# Side-chain replacements in a minibinder against 5-formyltetrahydrofolate cyclo-ligase

The target was 5-formyltetrahydrofolate cyclo-ligase from Planctomycetota.

Target sequence: MTETAPGTDLPAAQRKQAIREQAHANRREQPDKDEVSRQITDRLMAMPEYQQAGTVMYYVDVRAEVRTRHALPDALASGKRIVVPWCNDEGELELFHLETMDELEIGMYRILEPKQDLRRLPEKQVPVEELDLIIVPGVGFDPQGGRTGHGKGYYDKLLENARAETPLVALAFECQMFDEIPMQSHDIYMDKVVTEARVYDGRGRQ

Starting minibinder: GLDLFDISGFTNDQINTLQEYLDEIKVLAKKFSKDGGKLTPEELEALRQSEEYQQDKYILKKLFGITEEQILAYIEAVQ

All structures were modelled, and every effect on binding was predicted from them rather than measured.

1. The first round replaced E with D at position 52, shortening an acidic side chain in the binder's third helix. The starting design had no reliable placement on the target, so E52 had no assignable partners. Predicted affinity was essentially unchanged, and the starting design remained the parent sequence.

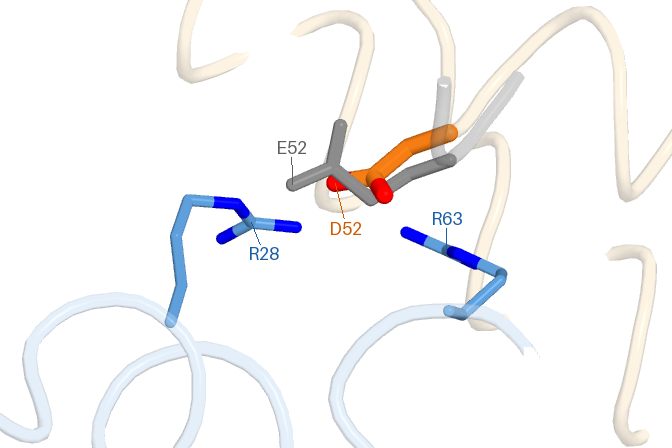
Binder E to D at position 52 with target R28 and R63, showing the old side chain in gray, the new one in orange and target residues in blue. Dashes in these pictures mark polar contacts in a single prediction; only those that persist from model to model count as bonds in the text.

2. E to W at position 51 exchanged the neighbouring acid, whose partners were also unknown, for a large aromatic ring. The replacement was predicted to weaken binding and was dropped. Neither design docked convincingly, leaving the cause unclear.

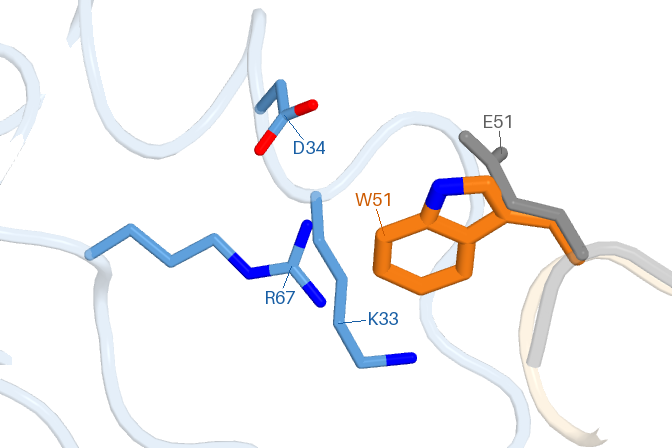
Binder E to W at position 51, with the old binder laid onto the new pose and target K33, D34 and R67 drawn.

3. K to E at position 31, in the first helix, was paired with K to F at position 62, in the third, removing positive charges of undefined role. Predicted affinity fell, and both lysines stayed. The placement remained uncertain, and the effects of the two replacements could not be separated.

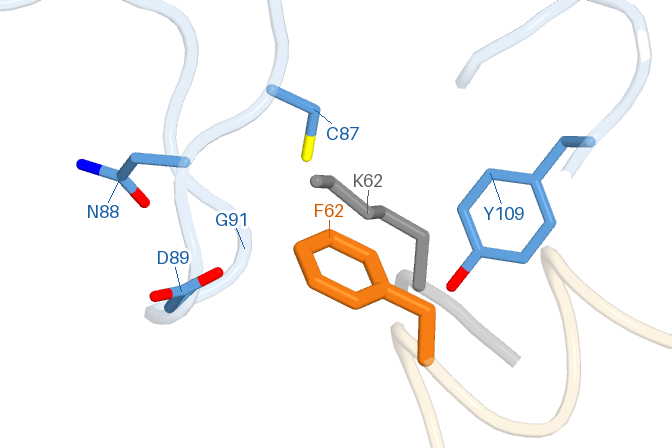
Binder K to F at position 62, with target C87, N88, D89, G91 and Y109.

4. Q to F at position 55 put a hydrophobic ring in place of a third-helix amide with no established contacts. This was predicted to diminish binding, so glutamine was retained. Losing its hydrogen-bonding ability may have mattered, but there was no dependable pose to confirm this.

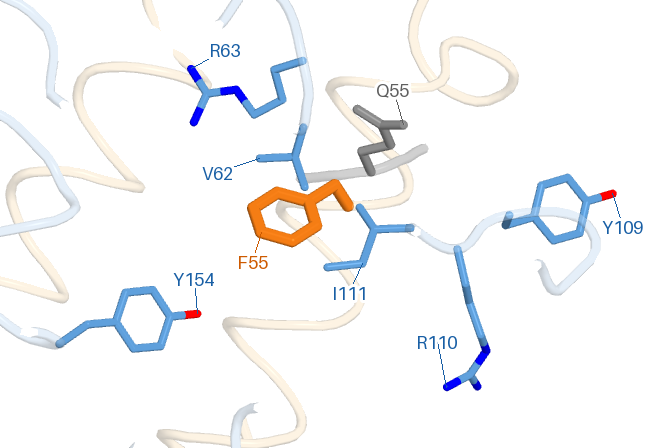
Binder Q to F at position 55, with target V62, R63, Y109, R110, I111 and Y154.

5. D to E at position 56 lengthened another third-helix residue with unresolved partners while preserving its charge. Predicted affinity fell, and the parent sequence stood. The variant's equally uncertain pose offered no explanation.

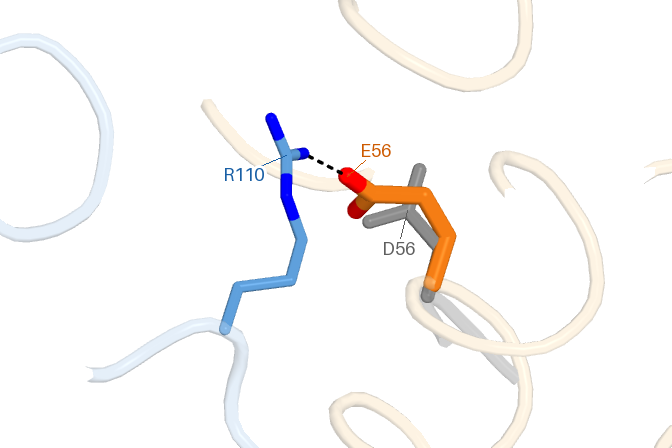
Binder D to E at position 56, with the old binder laid onto the new pose and target R110 drawn.

6. E to S at position 20 exchanged a first-helix acid, again without known contacts, for a small hydroxyl-bearing residue. The modelled interface improved, and the variant became the parent sequence. The binder now had a well-defined pose, in which S20 lay against target G149 and H150, hydrogen-bonded to the backbone and side chain of H150, and used its own backbone to bond to target H24. A short, neutral side chain probably fitted more easily beside this glycine-rich target loop.

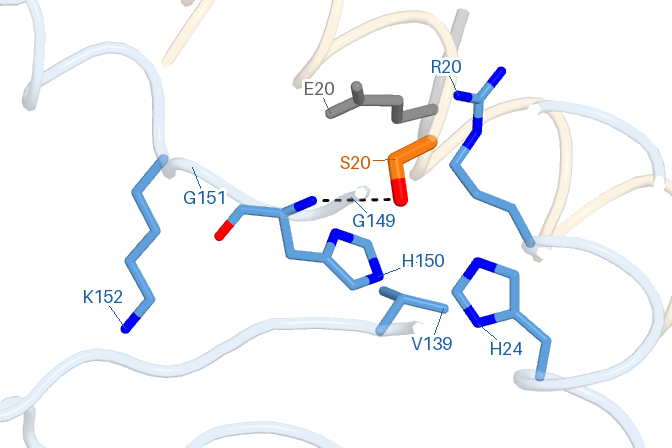
Binder E to S at position 20, with target R20, H24, V139 and G149 to K152.

7. D to S at position 56 removed a carboxylate that rested against target R63 in a salt bridge. Predicted affinity held roughly steady, and D56 was kept. The serine only grazed R63. Elsewhere, binder E24 and Q55 gained hydrogen bonds to target H150 and the R110 backbone, respectively, while binder Q54 lost its bond to target Y109 and binder K62 its salt bridge to target E113. These shifts may have offset one another.

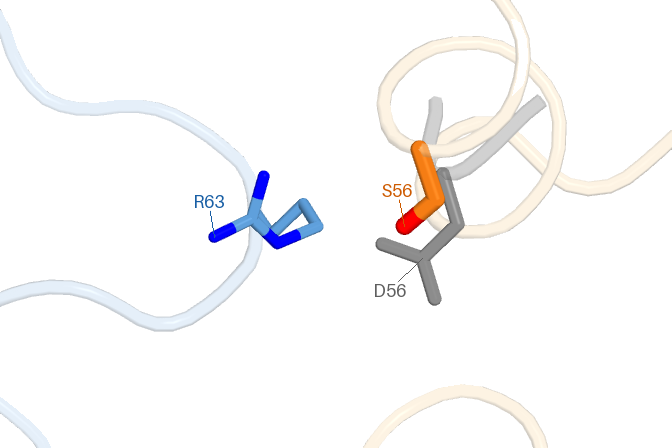
Binder D to S at position 56, with target R63.

8. This round combined E to L at position 24 with Q to W at position 54. In the first helix, E24 had hydrogen-bonded to target H24 and formed salt bridges with target R27 and R63; in the third, Q54 had hydrogen-bonded to target Y109. The modelled interface deteriorated sharply, and the pair was discarded. The binder no longer docked reliably. Leucine's inability to balance the arginine charges was a plausible cause, although the bulky tryptophan could also have been responsible.

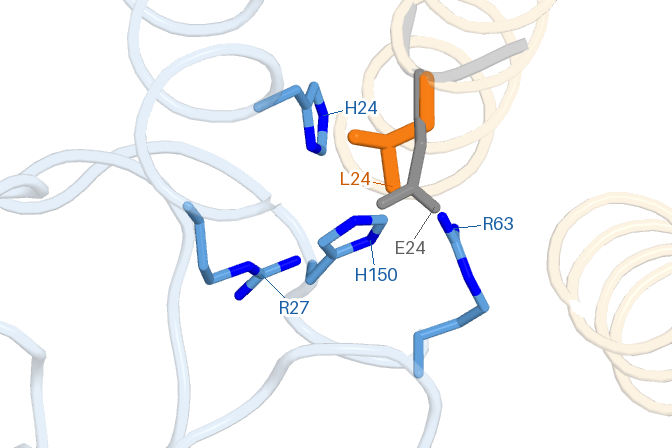
Binder E to L at position 24, with the variant laid onto the earlier pose and target H24, R27, R63 and H150 drawn.

9. E to D at position 76 shortened a fourth-helix residue that had no persistent contact with the target. Little changed in predicted binding, and the parent sequence was retained. D76 likewise stayed off the interface, which probably explained the result, although binder Y58 newly touched target M108 and binder K62 reached target C87.

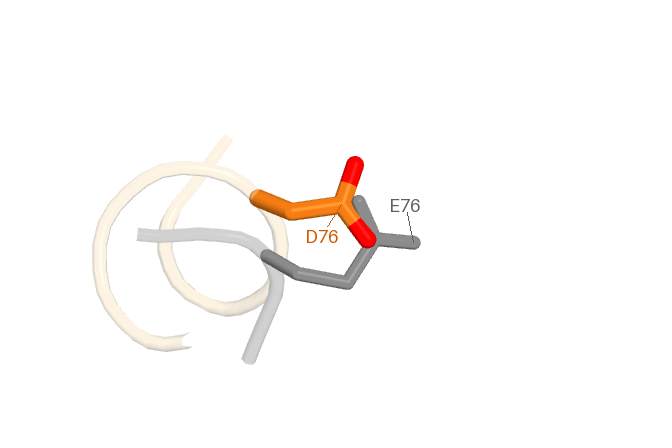
Binder E to D at position 76, with no target residue near enough to draw.

10. I to F at position 59 enlarged a third-helix side chain that sat against target V62 and I111. Predicted affinity rose markedly, and F59 joined S20 in the parent sequence. The ring kept the same hydrophobic partners, while binder K62 gained contact with target C87 and N88, including a hydrogen bond to the C87 backbone. Binder D13, T17 and E24 each lost some packing. Phenylalanine probably filled the nonpolar patch more completely, perhaps adjusting how the helices were seated.

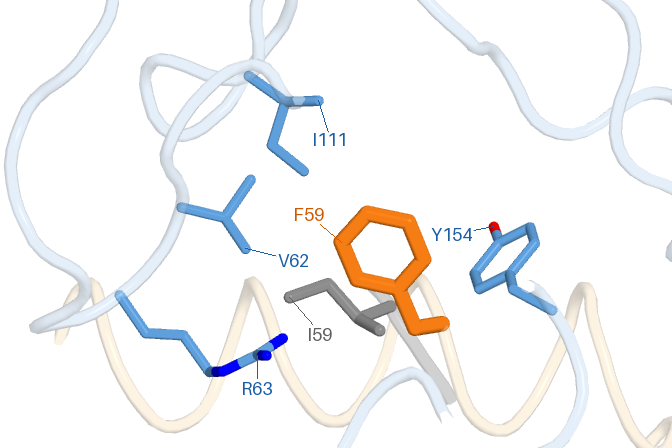
Binder I to F at position 59, with target V62, R63, I111 and Y154.

11. S to E at position 20 restored the starting residue alongside F59. The serine had touched target G149 and hydrogen-bonded to target H24 and the H150 backbone. The reversal was predicted to weaken binding, so serine stayed. E20 contacted target R20 and bonded to the backbones of target G149 and H150, but the bond to H24 disappeared. Binder K31 and K62 also came close to target R28 and R119, respectively, suggesting that accommodating the longer side chain pushed like charges together.

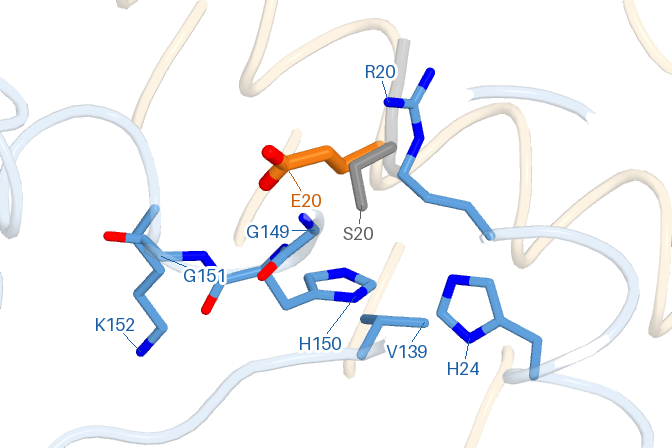
Binder S to E at position 20, with target R20, H24, V139 and G149 to K152.

12. Y to W at position 21 widened a first-helix aromatic residue that leaned on target R63 and H150. The modelled interface was about as good as before, and tyrosine was kept. W21 still lay against R63, traded H150 for target K152 and hydrogen-bonded to the backbone of target G151. The site apparently accepted either ring.

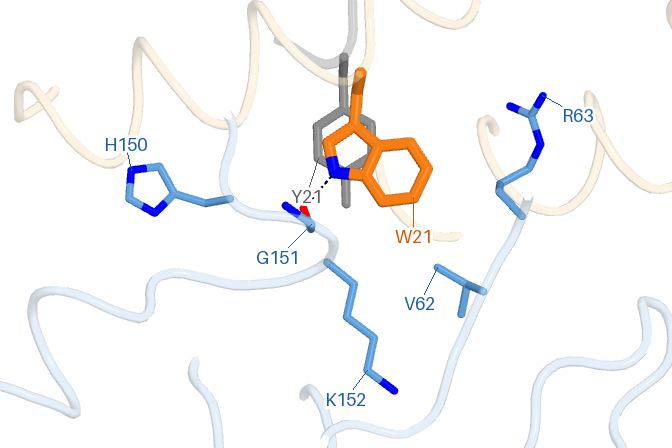
Binder Y to W at position 21, with target V62, R63 and H150 to K152.

13. K to E at position 31 was made together with E to M at position 51. Binder K31 had touched target R28 and formed a salt bridge with target E29, while binder E51 had lain against target Y109 and paired with target R110. Predicted affinity fell steeply, and neither replacement was adopted. The variant had no dependable pose. Both salt-bridging charges had been removed or reversed, a likely cause, though the loss could not be assigned to either position alone.

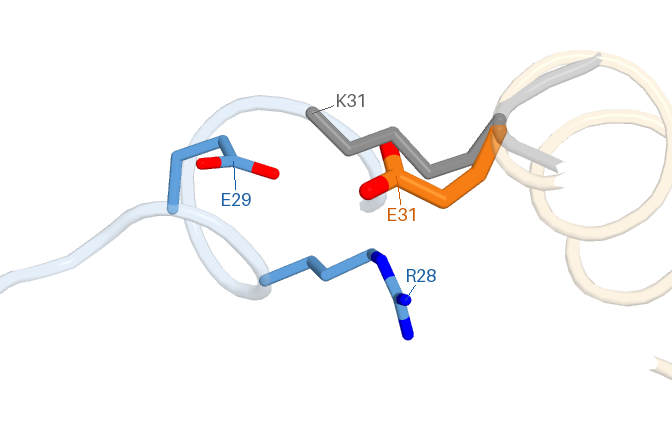
Binder K to E at position 31, with the variant laid onto the earlier pose and target R28 and E29 drawn.

14. Q to E at position 55 converted an amide into an acid of similar shape. Q55 had nestled against target R63 and I111 and hydrogen-bonded to the backbones of target R63 and Y109. The replacement was predicted to diminish binding greatly and was rejected. The binder's placement became uncertain. Glutamate cannot donate side-chain hydrogen bonds to backbone carbonyls, and its charge was probably costly to bury beside I111. Phenylalanine, tried in round 4, also lacked a donor.

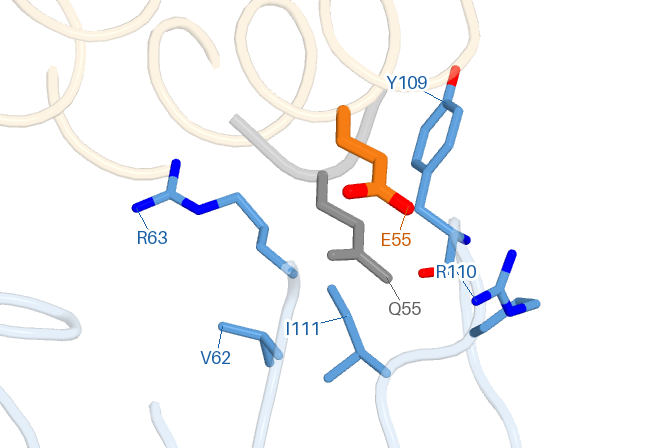
Binder Q to E at position 55, with target V62, R63 and Y109 to I111.

15. I to T at position 7 made a binder loop residue smaller and more polar. The isoleucine had made no lasting contact with the target. Predicted affinity rose, and T7 was carried forward. Threonine made no lasting contact either, so the interface did not account for the gain.

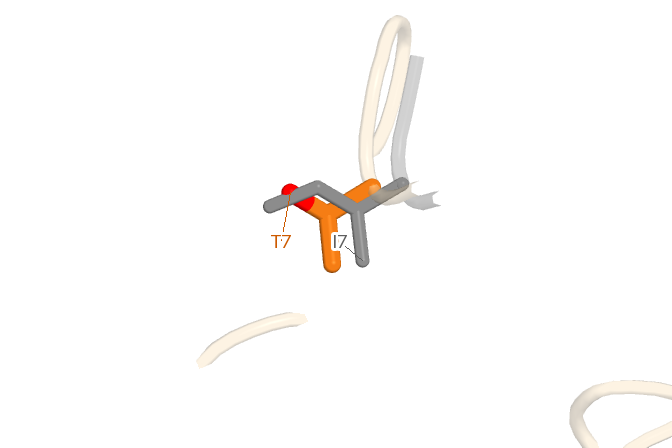
Binder I to T at position 7, with no target residue near enough to draw.

16. K to R at position 30 was combined with K to A at position 31 in the first helix. K30 had formed a salt bridge with target E21, and K31 had paired with target E29 while touching target R28. Together the replacements were predicted to boost binding, and both entered the parent sequence. R30 preserved the bridge to E21, whereas A31 gave up E29 and scarcely reached R28. Binder Y21 gained a hydrogen bond to target R63, and binder E51 gained packing against target Y109. Removing a positive charge beside R28 may have helped, as may arginine's broader charged group, but neither replacement was tested alone.

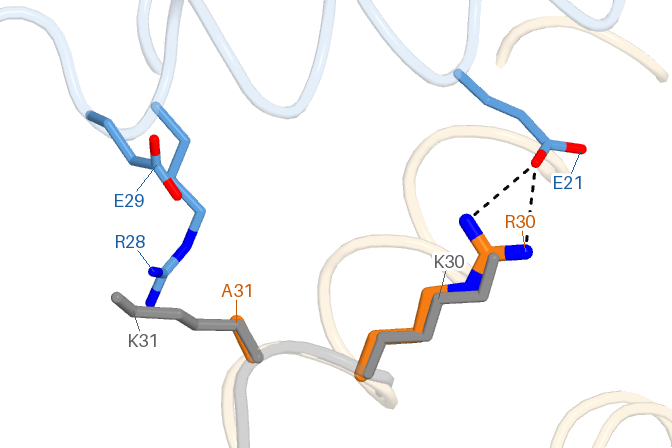
Binder K to R at position 30 and K to A at position 31, with target E21, R28 and E29.

17. S to E at position 20 was tried in the updated parent sequence, where the serine's backbone hydrogen-bonded to target H24. The modelled interface deteriorated, and serine was retained. E20 lay against target G149 and H150 and bonded to the backbones of target H150 and G151. However, binder Y21 lost its own bond to G151, binder E51 its packing against target Y109, and binder K62 its salt bridge to target D89. Glutamate seemed to gain local contacts at the expense of the wider fit.

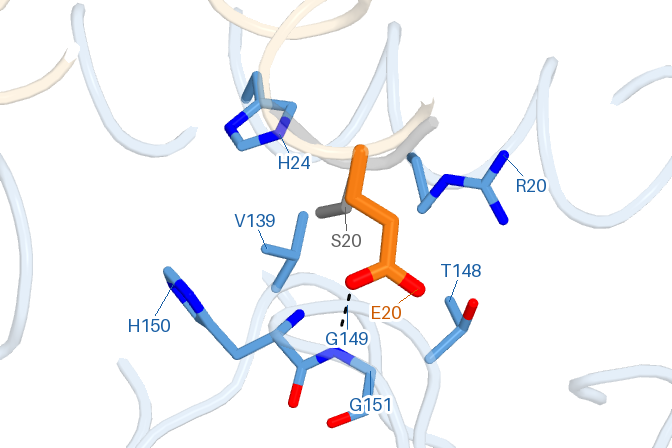
Binder S to E at position 20, with target R20, H24, V139 and T148 to G151.

The best design was that of round 16, which carried T7, S20, R30, A31 and F59. It had a confidently modelled interface and a predicted affinity far above that of the starting design.

Final sequence: GLDLFDTSGFTNDQINTLQSYLDEIKVLARAFSKDGGKLTPEELEALRQSEEYQQDKYFLKKLFGITEEQILAYIEAVQ

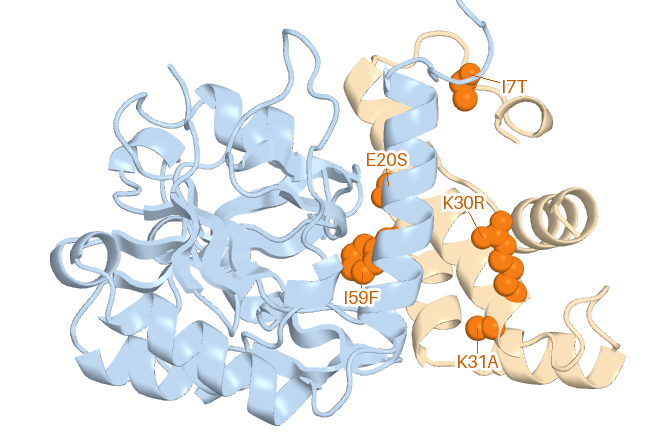
The whole final complex, with the target in pale blue, the binder in pale orange and side chains that differ from the start as orange spheres.

Overall, the predictions favored an interface carried by the binder's first and third helices. On the third, they favored phenylalanine at position 59 against target V62 and I111, the largest single gain, and a neutral amide at position 55 to bond with the target backbone. Binder L63 and F64, never varied, extended the hydrophobic surface to target Y154. On the first helix, they favored a small serine at position 20 beside the target's glycine-rich loop and accepted tyrosine or tryptophan at position 21. Arginine at position 30, facing target E21, was favored jointly with alanine at position 31. Away from the interface, threonine was preferred at position 7.

Binder acids E24, E51, E52 and D56 complemented the target's R27, R28, R63 and R110, although the charge at position 56 appeared dispensable. The predictions argued against glutamate at binder positions 20 and 55, and against the paired replacements that put hydrophobic residues at 24 and 54, or glutamate at 31 with methionine at 51. On weaker evidence, obtained without a reliable pose, they also disfavored binder W51, F55, E56 and the combination of E31 with F62.